# Design review: a minibinder against the FliG C-terminal domain

Target sequence: MEEPKILIGLDFSLASQEVIELMIEDASGPEIFDEIAKANQNRPEILKLLLESPNTPEEVRQFVSGFLNLPATHSSDVAKTEKPKEVRAETMLLKIQKLSVSERIHLAMRGGREIRSILLKDPNKEVMYSALENQKITESEIEILARNRSTPEEVLRRITKNREWMKSYAITLALVTNPKTPAGLAVGLISMLKTKDLTILESNKNLSEAVRSASKKLMHARKPH

Starting binder: SYSELFRLAHRLGDEFYREGNYEGGRLAAEAMLEIYRGSPLEVIEEIFRKIGRAARRFRRRNR

This is the structural model for those sequences.
Amino acid sequence: MEEPKILIGLDFSLASQEVIELMIEDASGPEIFDEIAKANQNRPEILKLLLESPNTPEEVRQFVSGFLNLPATHSSDVAKTEKPKEVRAETMLLKIQKLSVSERIHLAMRGGREIRSILLKDPNKEVMYSALENQKITESEIEILARNRSTPEEVLRRITKNREWMKSYAITLALVTNPKTPAGLAVGLISMLKTKDLTILESNKNLSEAVRSASKKLMHARKPH
Amino acid sequence: SYSELFRLAHRLGDEFYREGNYEGGRLAAEAMLEIYRGSPLEVIEEIFRKIGRAARRFRRRNR
Repeated sequence: MEEPKILIGLDFSLASQEVIELMIEDASGPEIFDEIAKANQNRPEILKLLLESPNTPEEVRQFVSGFLNLPATHSSDVAKTEKPKEVRAETMLLKIQKLSVSERIHLAMRGGREIRSILLKDPNKEVMYSALENQKITESEIEILARNRSTPEEVLRRITKNREWMKSYAITLALVTNPKTPAGLAVGLISMLKTKDLTILESNKNLSEAVRSASKKLMHARKPH
Repeated sequence: SYSELFRLAHRLGDEFYREGNYEGGRLAAEAMLEIYRGSPLEVIEEIFRKIGRAARRFRRRNR
């Protein structure tokens, strides 16, 4: 039986060229390039993408060049000598919109920060949830989502179900202060807030009466006798 | 193998969404996620059993 660690990178051997291009474009670190190279030794079209990208680390570039039996090149040679003029840059969003649902799910699970930002707004809920479960998503990203009034209600609901994220005071405060957060969920979180923050909630006319009333009630319950 | 299961889930998901079987598509997406996470085969197999049921329900509804 294979261990979970051994499965990391296997998915890249199954990924479409379009998915791999996007992951190379928005890679958050060098490790994904090594994974892609090693998983695709029998797909020379994929290996050539790594050689054509200035983002590919030197070690990976030399591995791929040697494997394809090509002269060694350096990333500086690619970045300075070639910028394909026929390659029209589409926005990352436009490229993502052409992908199948399954391709977008895979991209959400493995993509970088910009890819995650786009896919967290995807109309397909499974794509959106896959982006939230990306192992590289940070608490900072979650706090930004929780503060953002454009964040879909379903994303806010999903954040409240994550026990580790809900340990963060900043995330909890952001959720309660966000008018898009369902009032029932927000009311359930109010007890975690400091009294000075409850004062702000009570006076916030963008929030439901249930949230404001619960904040007022709790502030009065906390007054010393 | 896990790679075969991932490929199957990917193909099924695309087919389900193309034909409008959104329940099947959601289950296929769930399978892909659990396979990527390296979940136990029992968890993944249960999802595929649910996929089979969703496909049969869809065919009865759209005959």

The target was a Nitrospirota protein containing the C-terminal domain of the flagellar motor switch protein FliG. The site centered on the target helix carrying V101, S102, I105, H106, M109 and R110, flanked by L7, L10 and L14 near the N-terminus and by the acidic E126 and E133.

The 63-residue binder met this surface with two helices. On helix 1, its F6 lay against target L14, H106 and M109, its D14 hydrogen-bonded to target S100 and S102, and its Y17 covered target V101. On helix 2, its A29, M32, L33 and Y36 lined the central target helix, while its R37 formed a salt bridge with target E133. All structures and binding effects described here, however plausible, were computed rather than measured.

## The rim of the interface

The first design, G25I, was a poorer predicted binder than the start. Binder G25, on helix 2, had no consistent contact with the target, and with isoleucine there the complex could not be modelled reliably. Added bulk may have been hard to accommodate in this sequence, but the contacts did not establish a cause.

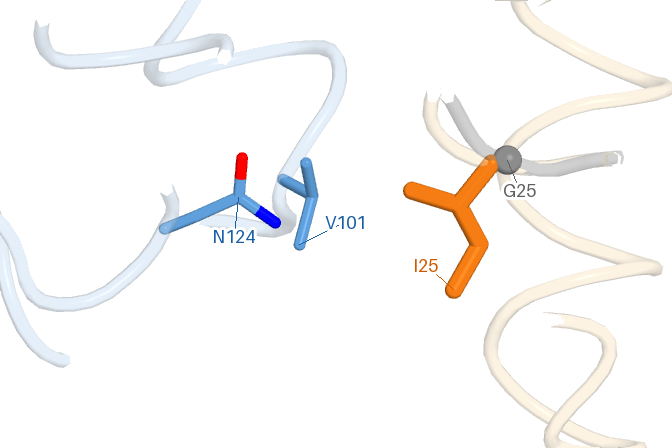
G25I overlaid on the earlier pose, with the old side chain in gray, the new one in orange, and target V101 and N124 in blue. Only one of the repeated predictions is pictured each time, with dashes for its possible hydrogen bonds; the text goes by what most predictions agree on, which may be fewer bonds.

Y17M together with G38Y was disfavored by the calculation. Binder Y17 had rested on target V101, while G38, in a binder loop, only grazed target P4. The variant had no dependable placement, and the pairing left open which mutation was responsible.

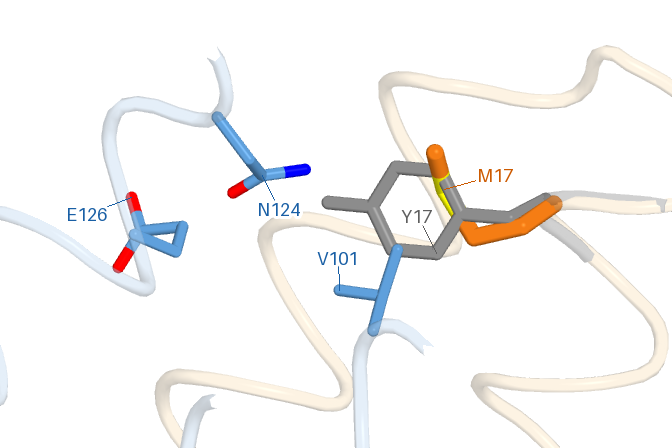
Y17M overlaid on the earlier pose, near target V101, N124 and E126.

The combination of Y2M and R26D was expected to hurt binding. Binder Y2 had touched target L7, and binder R26 had lain against target E126. The new arrangement was uncertain, though an aspartate facing that glutamate could repel it, and losing the ring at position 2 may also have mattered.

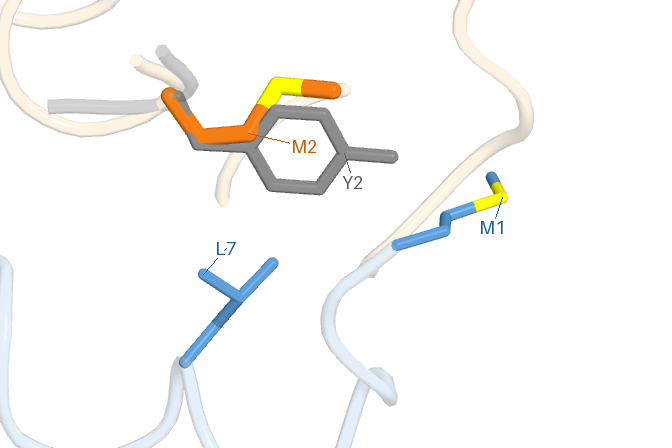
Y2M overlaid on the earlier pose, with target M1 and L7.

Y17M alone was disfavored, so the start remained the current lead. The mutation was enough by itself to leave the binding geometry unresolved. A flexible methionine probably covered target V101 less well than a broad, rigid ring did.

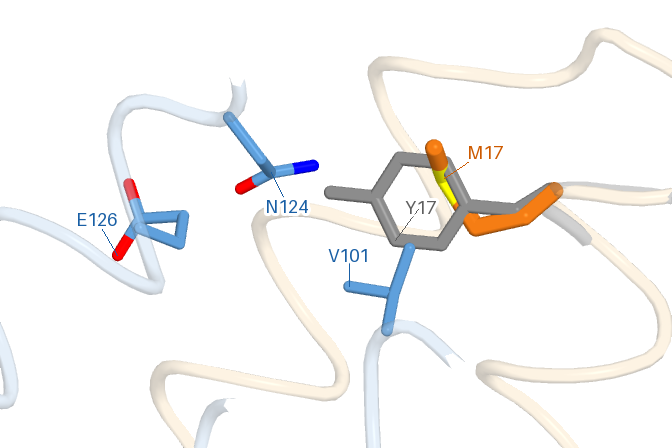
The single mutation Y17M superimposed on the earlier pose, beside target V101, N124 and E126.

Y22E, on helix 2, was strongly favored and became the current lead. Neither side chain at position 22 kept contact with the target. Elsewhere, binder Y17 gained target I105 and binder M32 gained target H106, while binder F6 lost target M109. The benefit seemed indirect, perhaps arising from charge or from how the helix settled, and the contacts did not explain its size.

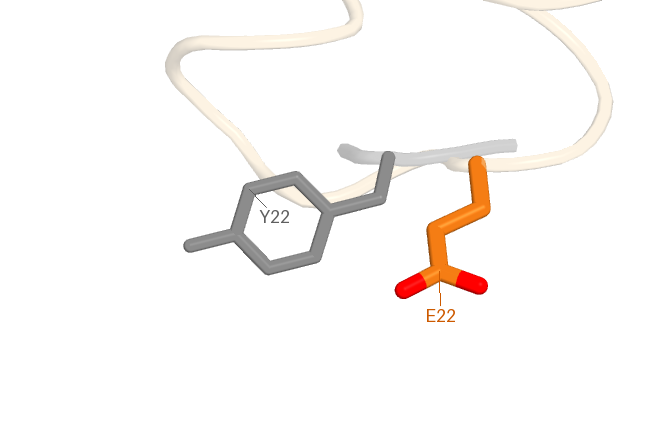
Y22E, with no target residue near enough to be drawn.

## The helix 1 aromatics and the salt bridge

Adding F6Y and Y17H gave a much poorer predicted binder. In the current lead, binder F6 sat among target D11, L14 and H106, and binder Y17 spanned target V101 and I105. The variant could not be placed with confidence. Both replacements were more polar, which may have suited these partly hydrophobic patches badly.

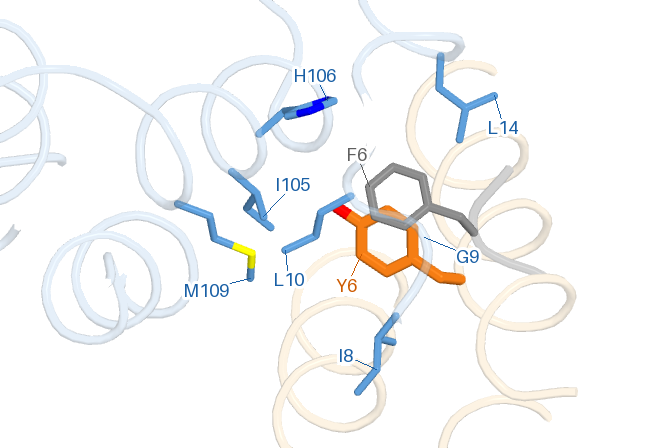
F6Y among target residues including L10, L14, I105, H106 and M109.

R37G was expected to hurt binding and was not kept. Glycine removed the salt bridge from helix 2 to target E133 and offered no lasting contact in return. Binder D14 also lost a hydrogen bond to the target V101 backbone, and binder Y17 left target I105. New contacts of binder F6 with target M109 and binder L33 with target S130 apparently did not compensate.

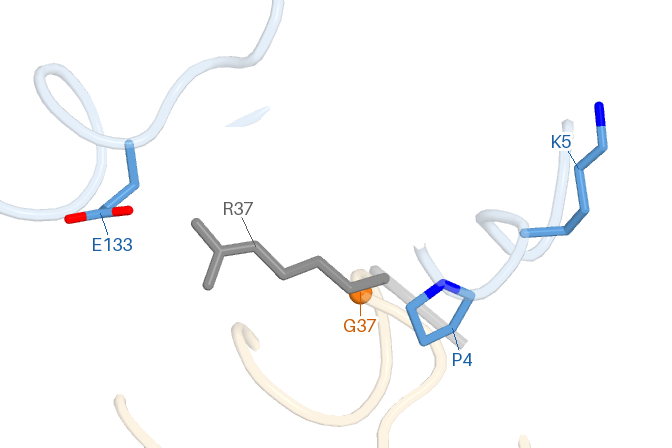
R37G with target P4, K5 and E133.

## The center, around target S102

The calculation strongly favored H10M, which joined Y22E in the current lead. On helix 1, histidine had contacted only target S102, whereas methionine extended across S102 and E103. A backbone hydrogen bond between binder D14 and target S102 was lost. The long, unbranched side chain plausibly followed this surface more closely than a ring could.

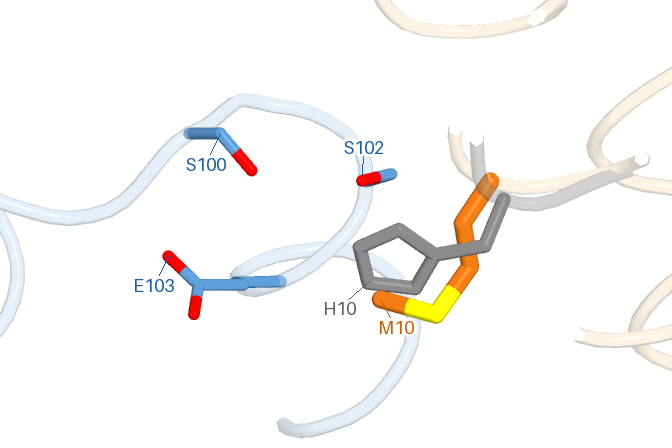
H10M beside target S100, S102 and E103.

M10R with R37E was a far poorer predicted binder. The mutations replaced both the methionine lying on target S102 and E103 and the arginine paired with target E133, and no reliable complex emerged. Repulsion between binder E37 and target E133 was a likely contributor, as was the cost of burying a charge at position 10, but the two were not separated.

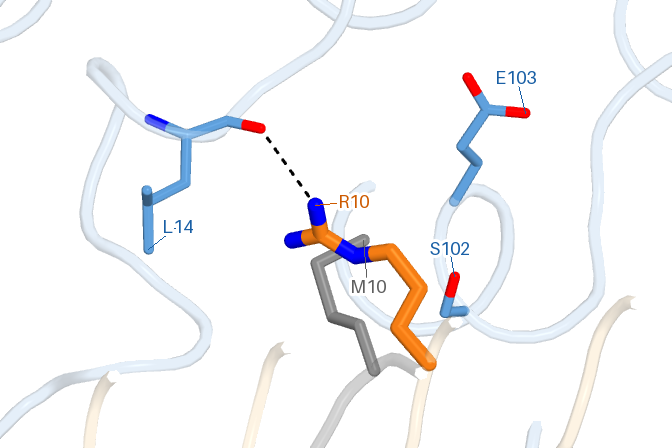
M10R with target L14, S102 and E103.

A29F, on helix 2, was strongly disfavored. Alanine had fitted against target I105, and phenylalanine reached target V101, S102 and E126 as well. However, binder M10, Y17 and M32 lost their respective contacts with target E103, I105 and H106. The ring probably acted as a wedge, gaining contact at the expense of its neighbors.

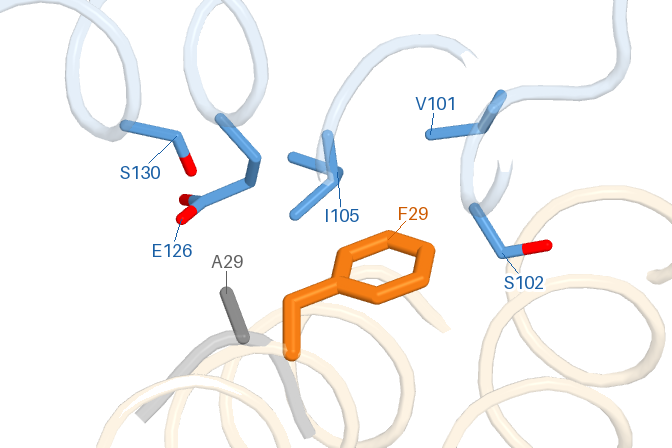
A29F among target V101, S102, I105, E126 and S130.

M10L was expected to hurt binding considerably. Leucine stayed on target S102 but did not reach E103. Binder L10 and D14 gained backbone hydrogen bonds with target S102, and binder M32 shifted from target S102 to M109. Since histidine had also missed E103, reach and shape seemed more important at position 10 than hydrophobicity or extra hydrogen bonds.

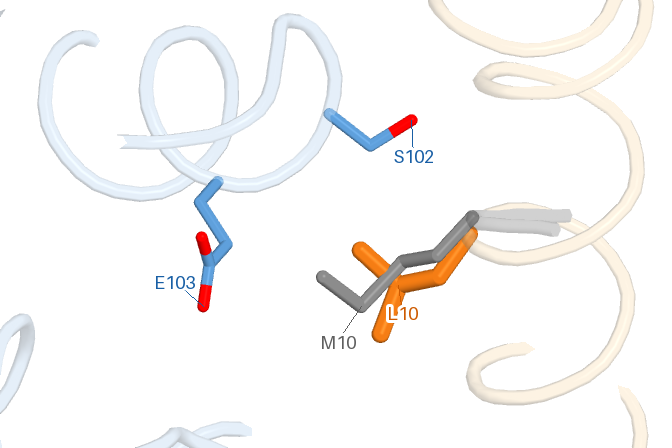
M10L next to target S102 and E103.

## The hydrophobic flanks

The design carrying F6H and Y17L was heavily disfavored. It replaced the binder rings that had met target D11, L14 and H106 on one flank and target V101 and I105 on the other, and its position on the target was uncertain. The result was consistent with a preference for large, mostly nonpolar rings, although neither mutation was tested alone.

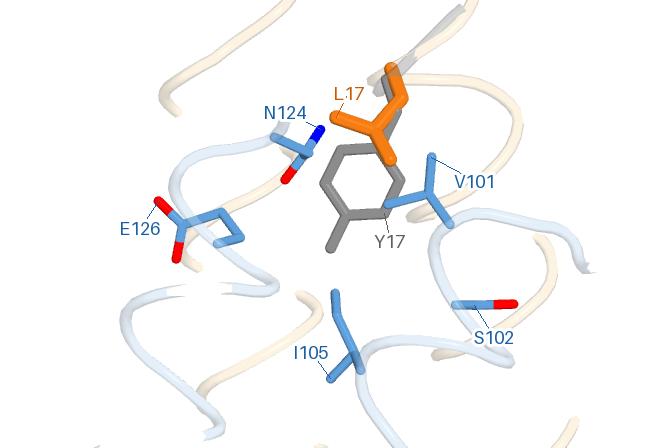
Y17L overlaid on the earlier pose, with target V101, S102, I105, N124 and E126.

S3A and L33V together made a much poorer predicted binder. Binder S3 had contacted target L10 and L14, while alanine only brushed L14. Binder L33 had lightly touched target M109 and E133, while valine settled against M109. Binder M32 also moved from target S102 to M109, and binder R37 lost its salt bridge. A shift of helix 2 may have been costly, but so might the looser contact at position 3.

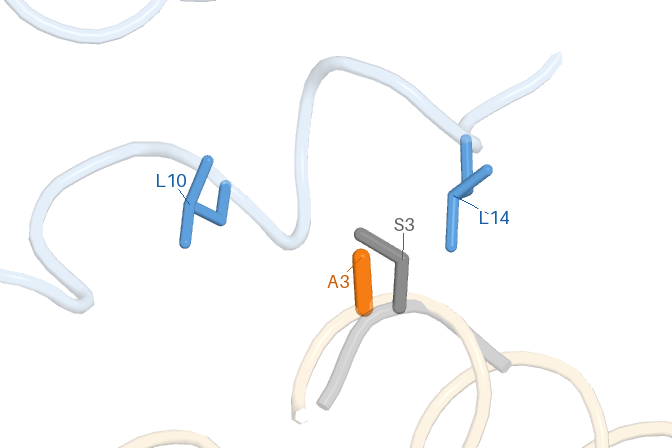
S3A beside target L10 and L14.

## The edge at target V101 and E126

R26F was strongly disfavored by the calculation. Both side chains lay against target E126 and nothing changed elsewhere, so the contacts alone offered no explanation. Arginine may have supplied a useful positive charge near the glutamate even without a salt bridge, a reading that also fitted the earlier design containing R26D.

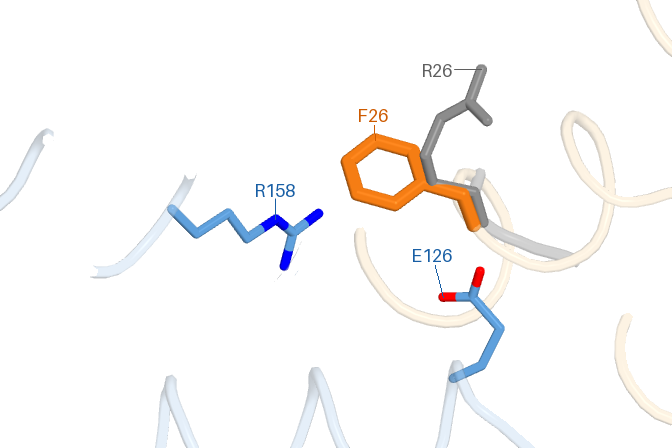
R26F with target E126 and R158.

Y17F combined with G25I was expected to help binding, and both were kept. Binder F17 retained target V101 but not I105, and binder I25 rested against target E126, which glycine had scarcely reached. Binder D14 sat less snugly on target S102 but still hydrogen-bonded to it. G25I alone had been disfavored in the starting sequence, so either its effect depended on the surrounding mutations or Y17F outweighed its cost.

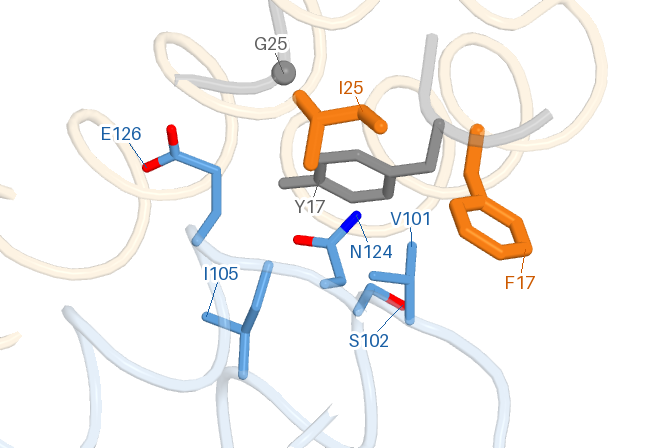
Y17F and G25I with target V101, S102, I105, N124 and E126.

## What the target wants from a binder

The best design of the series carried H10M, Y17F, Y22E and G25I. It was a far better predicted binder than the start, with a confidently modelled interface.

Final binder: SYSELFRLAMRLGDEFFREGNEEGIRLAAEAMLEIYRGSPLEVIEEIFRKIGRAARRFRRRNR

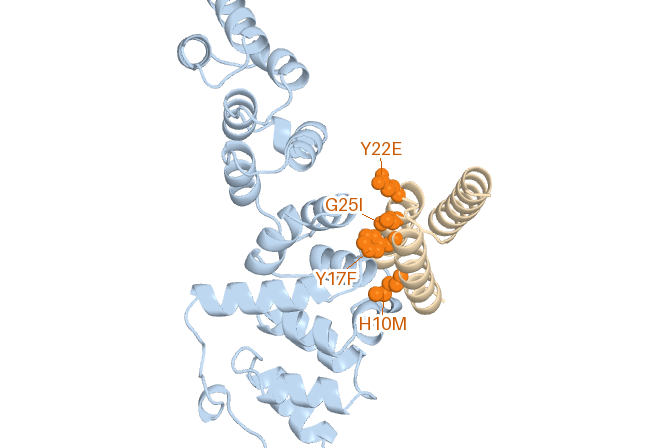
The final complex, with the target in pale blue, the binder in pale orange, and side chains that differ from the start as orange spheres.

On binder helix 1, the predictions favored methionine at position 10, spanning target S102 and E103, and phenylalanine or tyrosine at 17, covering target V101. Between them, binder D14 hydrogen-bonded to target S100, S102 and the backbone of V101 and S102, although it was never varied. Binder F6 filled the patch at target D11, L14 and H106, and was changed only in paired mutations.

On binder helix 2, they favored a small residue at 29 against target I105, and arginines at 26 and 37 facing target E126 and E133. Glutamate was preferred to tyrosine at 22, outside the contact surface, while isoleucine at 25 was supported only alongside the other retained mutations. Binder M32 and Y36 went untested, but the former lay on target I105 and H106, and the latter met target M109 and hydrogen-bonded to R110 and Q135.

The predictions argued against a bulky ring at binder position 29, leucine or histidine at 10, methionine at 17, and loss of the positive charge at 26 or 37. Added contact appeared to be of little use when it displaced neighbors that already fitted.